The surface this nanobody covers on the YdhG-like domain-containing protein is mostly helical. One helix presents a low ridge of alanines and valine, flanked by a tyrosine and charged side chains, and beside it lies a hydrophobic patch of leucines and another tyrosine.

Target sequence: MARGVEADTVEEYLDRIGEPFSAALRTVRDRIVELLPEAEQVISYRVPVFRYHGRGLIGLSATAKECSLLLMSPPAAAALDGTLSEGSFSGATLHFPPDAPLGVDTLRTIIAYRVAEAAR

Starting nanobody (VHH): QWQLVESGGGLVQAGGSLRLSCTASGFTISTAVMGWYRQTAGNEREWVAFILPSGSTHYADSVKGRFTISRDNAKNTVYLQMNSLKPEDTAVYYCAAFSISISRLLEYWGQGTPVTVSS

This is the structural model for those sequences.
């Protein structure tokens, strides 16, 4: 059950997501910014996406049930499935509960893979 | 100053083999994602293979089964063993390092080593 919100900016999107999901997404967003400060935060496909050197690397969303990190790469998700200590994969999406936001180590691993995979 | 220097490129006949080397100075490769990329004229660079700090290796579909990435941490060097080479493997090959510390991503690139595979 996806949360369909109309937002032009990432901050607007996060403001419109209800609690406790908004706070969890903000925690993860802030961790991503620390790891990849050069990334541009945009709304793409109606969700927050982090773009790096003109390419979308990862995205964030929430449903009525849980939060999600979008890897935006089925090969990356397949390679990392079973290797992370938190979250659960479904396709190219890593799901996590709002009371357990993804940690810096998990995000570092995903970002490193995606940056290396997308490097030009 | 941090550097990556590729070597081992050259001319080889189709079906042949080459081993590329990439030696790092100024930083330690064991904590970085190390990768190989290639570029033909008029096109964007494409990834070929990379090795994670954990030692896990990953390959583009076009090279799976033919190319092997490895590293020697004592020599601060990453390798690309290229077997069963095809003319479409002709490119300039680049080594890159992606280091994510506690704070941020750092990105380093070599100057490239040309590989030509003749039919």
């Amino acid at each position: 059950m996806a949360r369909g919100v109309e937002a032009d900016t990432v901050e607007e999107y996060l403001d419109r997501i209800g609690e406790p999901f908004s706070a969890a997404l903000r925690t993860v967003r802030d961790r991503i910014v620390e790891l990849l400060p050069e990334a541009e935060q945009v709304i793409s496909y109606r969700v927050p996406v982090f773009r790096y050197h003109g390419r979308g690397l990862i995205g964030l969303s929430a449903t009525a049930k849980e939060c999600s990190l979008l890897l935006m790469s089925p090969p990356a998700a397949a390679a990392l499935d079973g290797t992370l200590s938190e979250g659960s994969f479904s396709g190219a999406t890593l799901h996590f509960p709002p009371d357990a936001p993804l940690g810096v180590d998990t995000l570092r691993t995903i970002i490193a893979y995606r940056v290396a995979e997308a490097a030009r | 100053q941090w550097q990556l220097v590729e070597s081992g490129g050259g001319l080889v006949q189709a079906g042949g083999s080459l081993r590329l080397s990439c030696t790092a100075s100024g930083f330690t490769i064991s904590t970085a994602v190390m990768g190989w990329y290639r570029q033909t004229a008029g096109n964007e660079r494409e990834w070929v293979a990379f090795i994670l700090p954990s030692g896990s290796t990953h390959y583009a579909d076009s090279v799976k089964g033919r190319f092997t990435i490895s590293r020697d941490n004592a020599k601060n060097t990453v390798y690309l063993q290229m077997n069963s080479l095809k003319p479409e493997d002709t490119a300039v090959y680049y080594c890159a390092a992606f280091s994510i510390s506690i704070s941020r991503l750092l990105e380093y690139w070599g100057q490239g080593t040309p590989v030509t595979v003749s039919s």

Every verdict on binding here is a prediction drawn from a modelled structure, with nothing measured. Residues are numbered sequentially along each chain, not by an antibody scheme.

At the start, the binder's Val33, Phe50, Phe98 and Ile100 line the target's main helix, from Arg108 onward. The binder's CDR3 loop also reaches across to the target's Leu35, Leu36 and Tyr52, while framework residues cover the target's C-terminal end.

## Mutant 1: L105Q

Leu105, in CDR3, rests against the target's Leu36, Tyr52 and Val115 and makes a backbone hydrogen bond with its Leu35. The L105Q change decreases predicted affinity. Glutamine finds no lasting contact and the binder shifts, probably because a polar amide suits this greasy patch poorly.

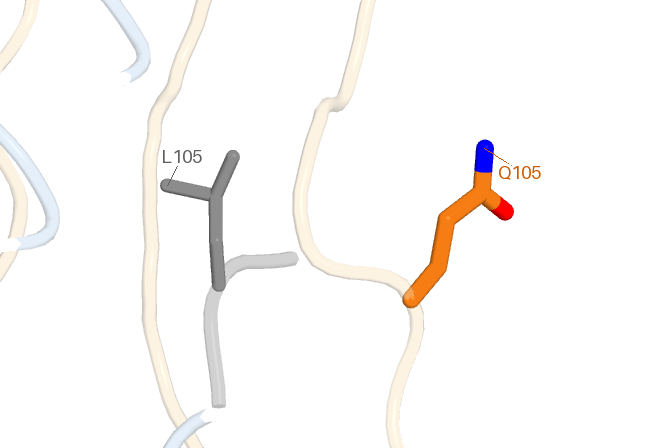
L105Q, with the old binder laid onto the new pose; close-ups show old side chains in gray, new ones in orange and target residues, when near enough, in blue. Dashes in these pictures mark polar contacts in a single prediction; the text follows the consensus of the predictions, so the two can differ.

## Mutant 2: S103G + L105V

Leu105 now becomes valine, and Ser103, which grazes the target's Glu34 and Leu35, becomes glycine. The pair is predicted to underperform the running best by a wide margin. Gly103 gains a backbone hydrogen bond with Glu34, but Val105 reaches only the target's Tyr52. Thinner coverage of the patch may be the cost.

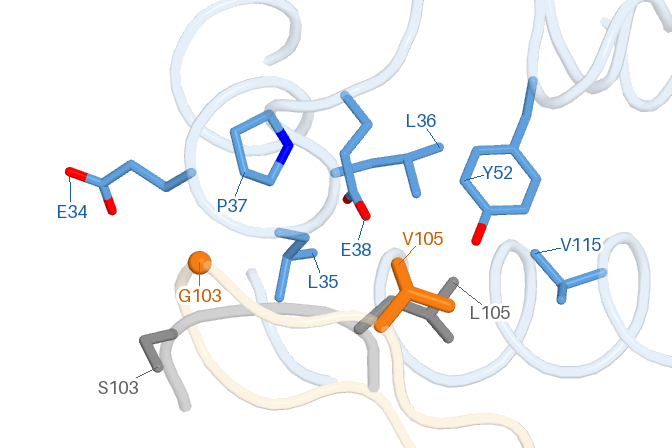
S103G + L105V beside target residues Glu34 to Glu38, Tyr52 and Val115.

## Mutant 3: S101D + I102L

In CDR3, Ser101 hydrogen-bonds through its backbone to the target's Arg108, and Ile102 brushes that arginine and Leu35. Predicted affinity for S101D + I102L goes down. Asp101 forms no salt bridge or other steady contact, and Leu102 only skims the target's Glu34. Polar links to the target's Glu38 and Tyr52 also vanish, suggesting a disturbed loop.

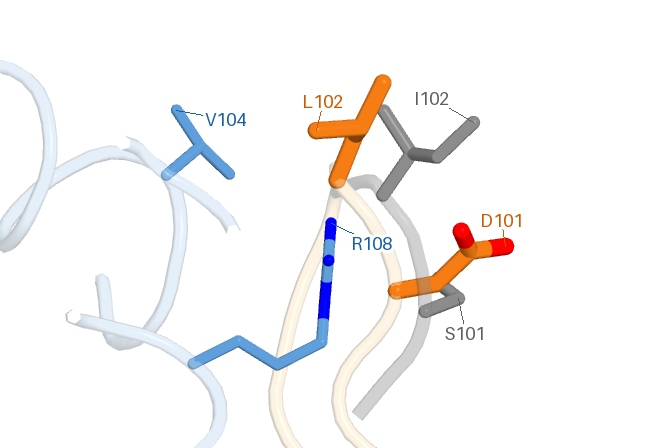
S101D + I102L with the target's Val104 and Arg108.

## Mutant 4: S101K + I102G + S103G + L105V

These mutations span the CDR3 stretch running from the target's Arg108 to its hydrophobic patch. In the model, the mutant looks like neither a better nor a worse binder than the running best, and it is not kept. Lys101 and Gly102 make no steady contacts, but Val105 now covers the target's Leu36, Tyr52 and Val115. Valine's reach seems to depend on the surrounding loop.

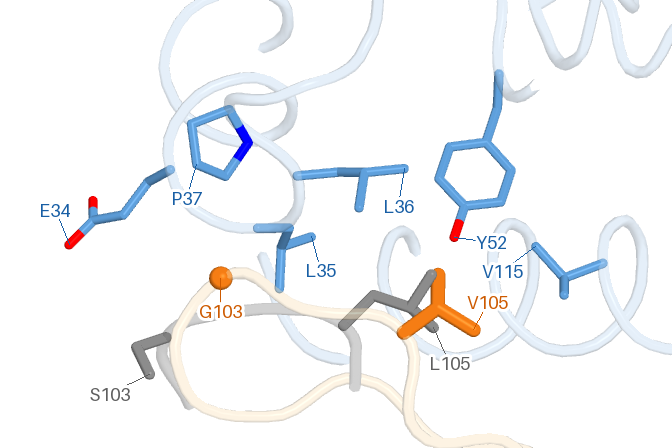
S103G + L105V with target residues Glu34 to Pro37, Tyr52 and Val115.

## Mutant 5: F50H + F98L + I102A + R104K

Phe50 in CDR2 lies on the target's Tyr113, Ala116 and Glu117, and Phe98 in CDR3 on its Val115, Ala116 and Ala119. Ile102 is peripheral, while Arg104 pairs with the target's Glu38. Mutating all four is expected to lower affinity sharply. The model cannot place this binder reliably, so there are no contacts to explain why, though losing both phenyl rings is a plausible cause.

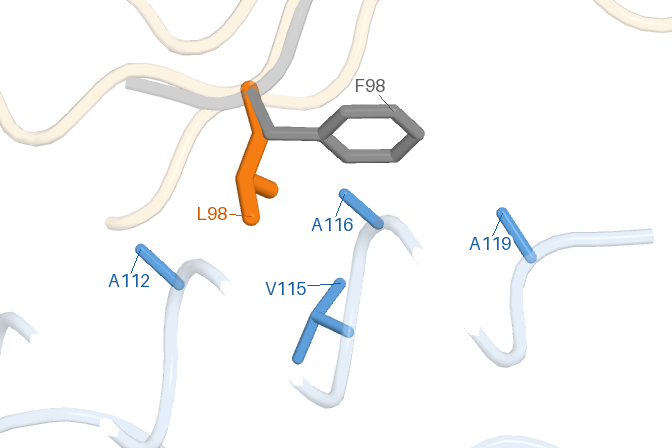
F98L, laid onto the earlier design's pose, with the target's Ala112, Val115, Ala116 and Ala119.

## Mutant 6: S101E

Ser101, whose backbone bonds to the target's Arg108, is mutated alone. The S101E change greatly decreases predicted affinity. The bond disappears and glutamate finds no partner, so a nearby opposite charge does not guarantee a salt bridge. Mutant 4 lost the same bond without a net penalty, leaving the size of this drop unexplained.

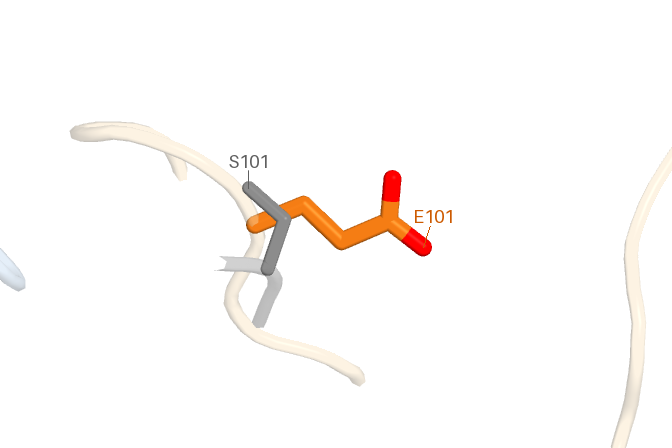
S101E, with no target residue near enough to draw.

## Mutant 7: F98W + I102Q

Phe98, on the target's main helix, grows to tryptophan, and the lightly engaged Ile102 becomes glutamine. The prediction puts this mutant far behind the running best. Trp98 keeps the same partners, but CDR3 loses its packing against the target's Ile111 and its hydrogen bond to Arg108. The larger ring may nudge the loop out of place.

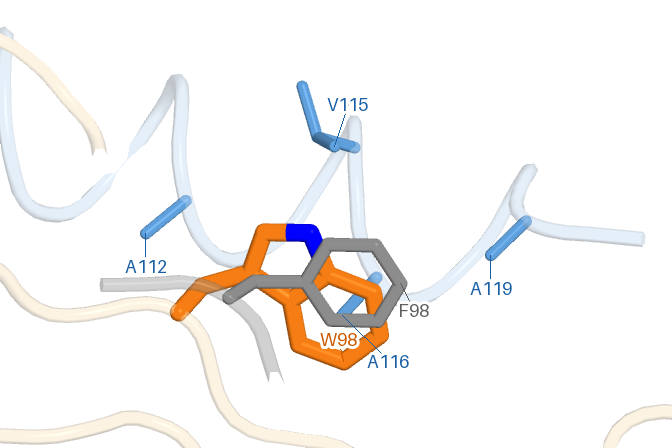
F98W over the target's Ala112, Val115, Ala116 and Ala119.

## Mutant 8: V33L

Val33, in CDR1, touches the target's Ala112. Predicted affinity for V33L goes up, and it becomes the running best. Leu33 trades that contact for the target's Tyr113 and Ala116. Leucine reaches one carbon farther than valine, and probably fills the space over the helix more snugly.

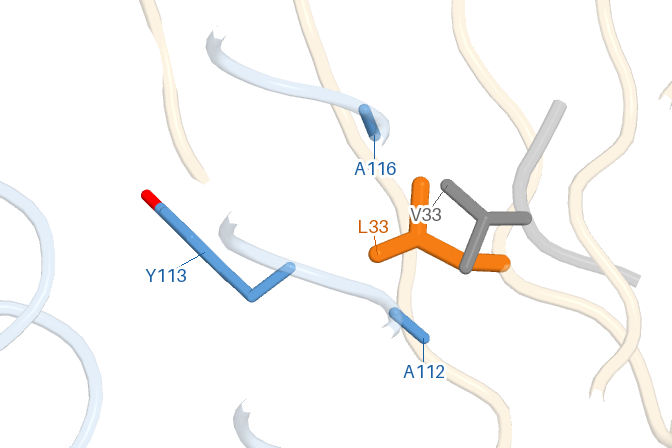
V33L with the target's Ala112, Tyr113 and Ala116.

## Mutant 9: F98I + E107Y

Phe98 gives up the ring it lays on the helix, and Glu107, a CDR3 residue hydrogen-bonded to the target's Tyr52, becomes tyrosine. The modelled mutant looks like a worse binder than the running best. Ile98 contacts the target's Ala112 and Ala116, while Tyr107 covers Val115 and Ala119 and bonds to the Val115 backbone. These gains may not repay the missing ring and lost links to the target's Leu35, Pro37 and Glu38.

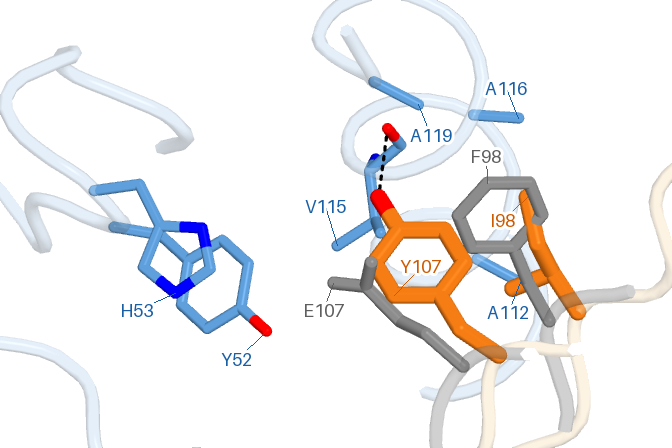
F98I + E107Y near the target's Tyr52, Ala112, Val115, Ala116 and Ala119.

## Mutant 10: F50W + S103G

Phe50 sits against the target's Tyr113, Ala116 and Glu117, while Ser103 hovers by its Glu34, Leu35 and Pro37. F50W + S103G is expected to lower affinity substantially. Trp50 adds the target's Arg120 and Gly103 bonds to the Leu35 backbone, but the binder's Glu44 and His58 lose packing on Arg120 and Tyr113, respectively. Tryptophan may be crowding its neighbours.

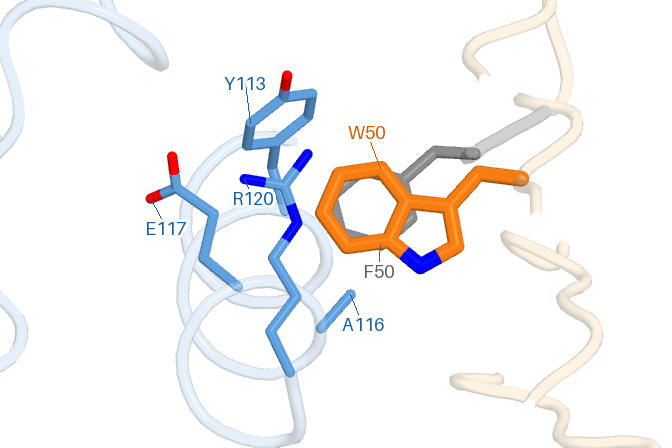
F50W with the target's Tyr113, Ala116, Glu117 and Arg120.

## Mutant 11: F98Y

This mutation adds a hydroxyl to the ring covering the target's Val115, Ala116 and Ala119. The F98Y change strongly decreases predicted affinity. Tyr98 loses Ala119 and gains no hydrogen bond to the target. An unpartnered polar group on a nonpolar surface is a likely penalty.

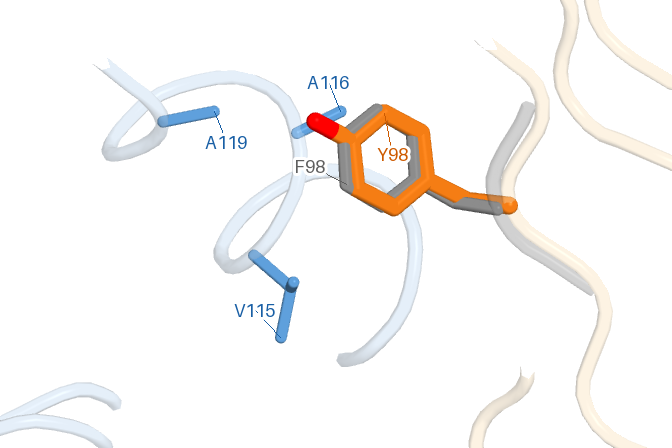
F98Y with the target's Val115, Ala116 and Ala119.

## Mutant 12: F50Y

The same hydroxyl goes onto Phe50, beside the target's Tyr113, Ala116 and Glu117. F50Y is predicted to underperform the running best. Tyr50 does hydrogen-bond to the backbone of Ala116 and Glu117, but the binder's Leu33 loses Ala116 and its Glu44 loses a salt bridge to the target's Arg120. The new bonds apparently cost more than they return.

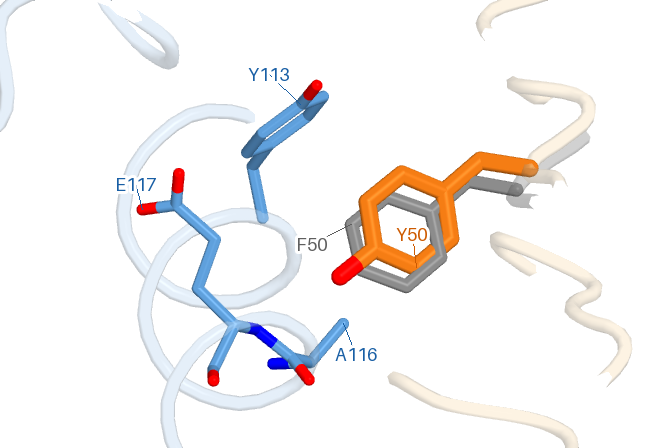
F50Y with the target's Tyr113, Ala116 and Glu117.

## Mutant 13: H58I + F98W + S103R + R104V

His58, in CDR2, contacts the target's Ala79 and Tyr113. It changes along with helix-facing Phe98, loosely engaged Ser103, and Arg104, the partner of the target's Pro37 and Glu38. Predicted affinity goes down. Ile58 and Trp98 keep the old contacts, and Arg103 forms a salt bridge with the target's Glu34 as the one to Glu38 disappears. Tryptophan's bulk is again a suspect, though it is not isolated.

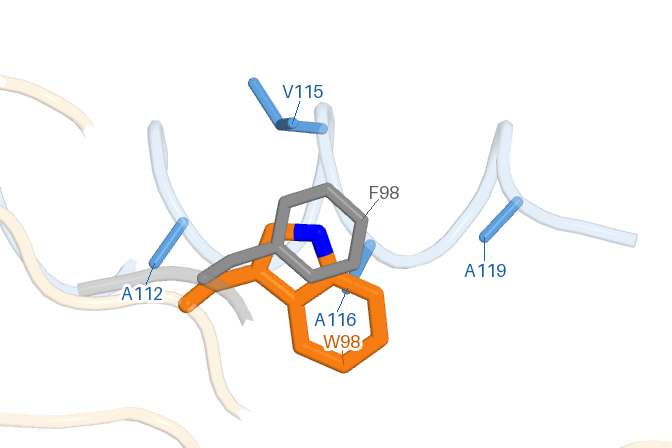
F98W against the target's Ala112, Val115, Ala116 and Ala119.

## Mutant 14: L33F + F50H + L52W + R104K

The binder's Leu33, Phe50 and Leu52 all gather around the target's Tyr113, and Arg104 pairs with the target's Glu38. With all four mutated, the modelled nanobody looks like a much worse binder than the running best. No trustworthy arrangement of the complex emerges, so overcrowding around Tyr113 is only a guess.

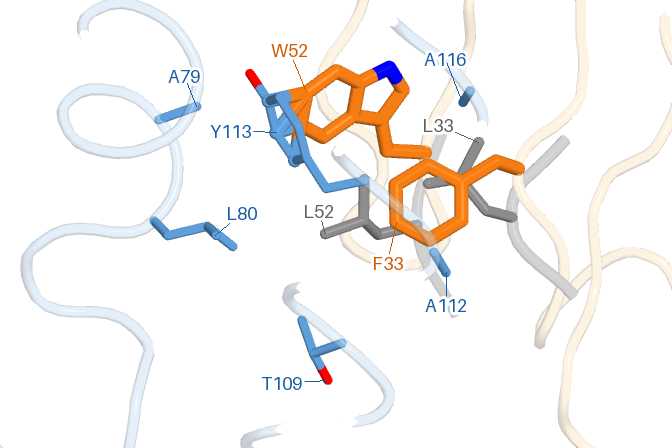
L33F + L52W, laid onto the earlier design's pose, near the target's Ala79, Leu80, Ala112, Tyr113 and Ala116.

## Mutant 15: F50Q + I100L + S101Y + R104V

Ile100 nestles among the target's Leu35, Arg108, Ile111 and Ala112, with Ser101 at the edge. Mutating both, along with helix-facing Phe50 and salt-bridged Arg104, is expected to lower affinity steeply. Gln50 hydrogen-bonds to the target's Tyr113 and Arg120 but leaves Ala116 and Glu117. Leu100 loses Ala112, and Tyr101 and Val104 make little or no contact. The lost packing probably outweighs the polar gains.

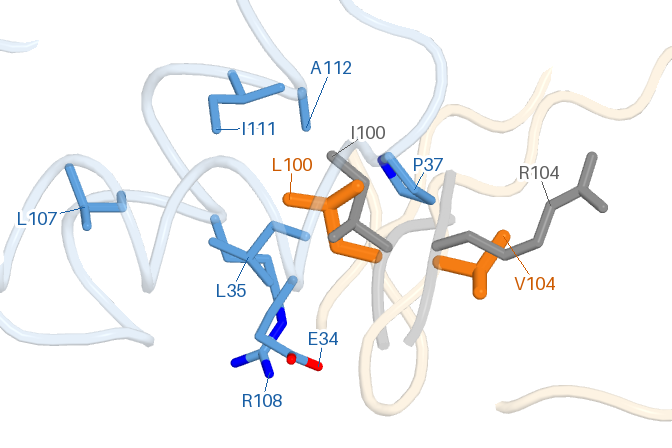
I100L + R104V near the target's Leu35, Pro37, Arg108, Ile111 and Ala112.

## Mutant 16: H58M

His58 lies against the target's Ala79 and Tyr113. The H58M change greatly decreases computed affinity. Methionine keeps both partners, while the binder's distant Arg104 lets go of the target's Pro37 and Glu38. The local contacts do not explain so large a drop.

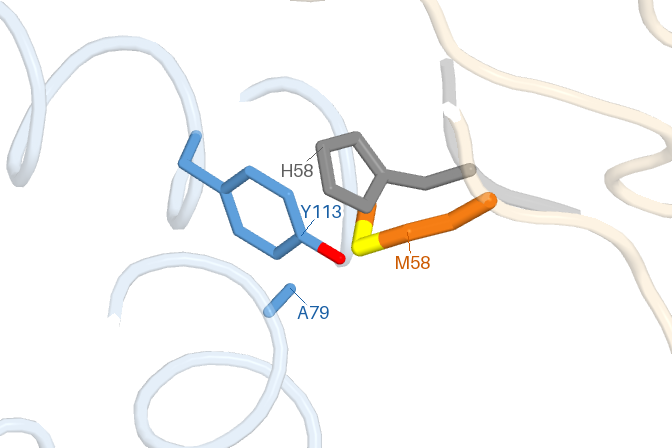
H58M with the target's Ala79 and Tyr113.

## Mutant 17: H58V + S103G

The same histidine becomes valine, and Ser103, still grazing the target near Glu34, becomes glycine. The pair is predicted to outperform the running best, and both mutations join V33L. Val58 keeps the target's Ala79 and Tyr113, and Gly103 makes a backbone hydrogen bond with Glu34, though links to Leu35, Pro37 and Glu38 are lost. A compact valine and a more pliable loop may both help, but S103G also appeared in poorer mutants, and neither mutation is tested alone.

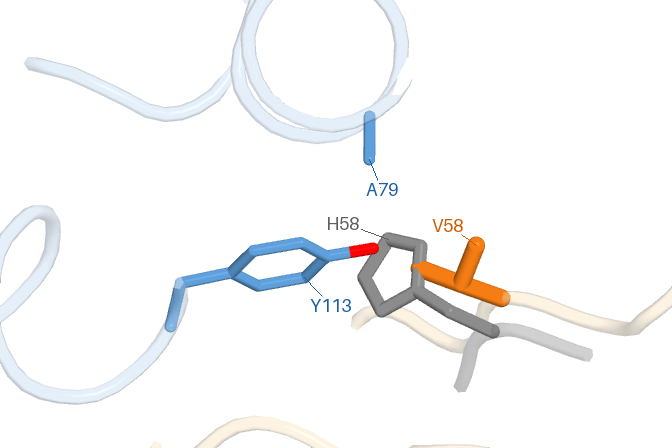
H58V with the target's Ala79 and Tyr113.

## Mutant 18: S56R + S99A + I102G + L105V

Ser56, in CDR2, just reaches the target's Thr83. In CDR3, Ser99 has no steady partner, Ile102 now leans on the target's Glu34, and Leu105 covers the hydrophobic patch. Predicted affinity for this mutant goes up, and all four mutations are kept. Arg56 hydrogen-bonds to the backbone of the target's Ala79 and Asp81 and lies along Thr83. Val105 retains the patch, while Ala99 and Gly102 make no lasting contact. Arginine's long reach to backbone carbonyls is an appealing explanation, but the credit belongs to the set.

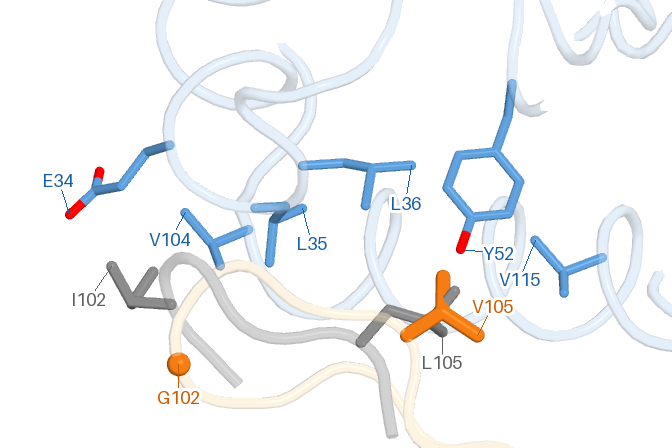
I102G + L105V with the target's Glu34, Leu35, Leu36, Tyr52, Val104 and Val115.

## What this target wants

Mutant 18 is the overall best, with predicted binding far better than the start. It carries V33L + S56R + H58V + S99A + I102G + S103G + L105V.

Final sequence: QWQLVESGGGLVQAGGSLRLSCTASGFTISTALMGWYRQTAGNEREWVAFILPSGRTVYADSVKGRFTISRDNAKNTVYLQMNSLKPEDTAVYYCAAFAISGGRVLEYWGQGTPVTVSS

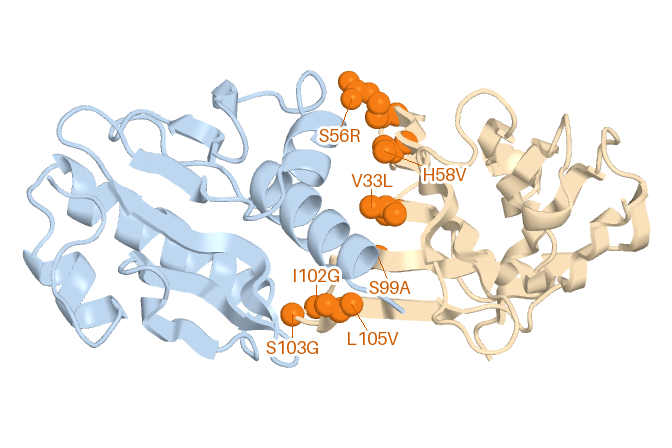
The final complex, with the target in pale blue, the binder in pale orange and side chains that differ from the start as orange spheres.

The predictions favor closely fitted hydrophobic side chains along the target's main helix: leucine at binder positions 33 and 52, phenylalanine at 50 and 98, and isoleucine at 100. Framework Tyr37, Arg45 and Trp109, never varied, hold the target's C-terminal end. Binder position 105 needs a nonpolar side chain covering the target's Leu36, Tyr52 and Val115, either leucine or, alongside glycines at 102 and 103, valine. At the rim, the predictions favor the binder's Arg56 and Val58 near the target's Ala79, though each arrived with other mutations.

In the binder, they argue against tyrosine at 50 or 98, glutamine at 105, an acid at 101 and methionine at 58. Every mutant that replaced Phe50 or Phe98 is predicted to bind worse, even those that added hydrogen bonds. The favored approach is to preserve that nonpolar core and look for polar contacts around its edge.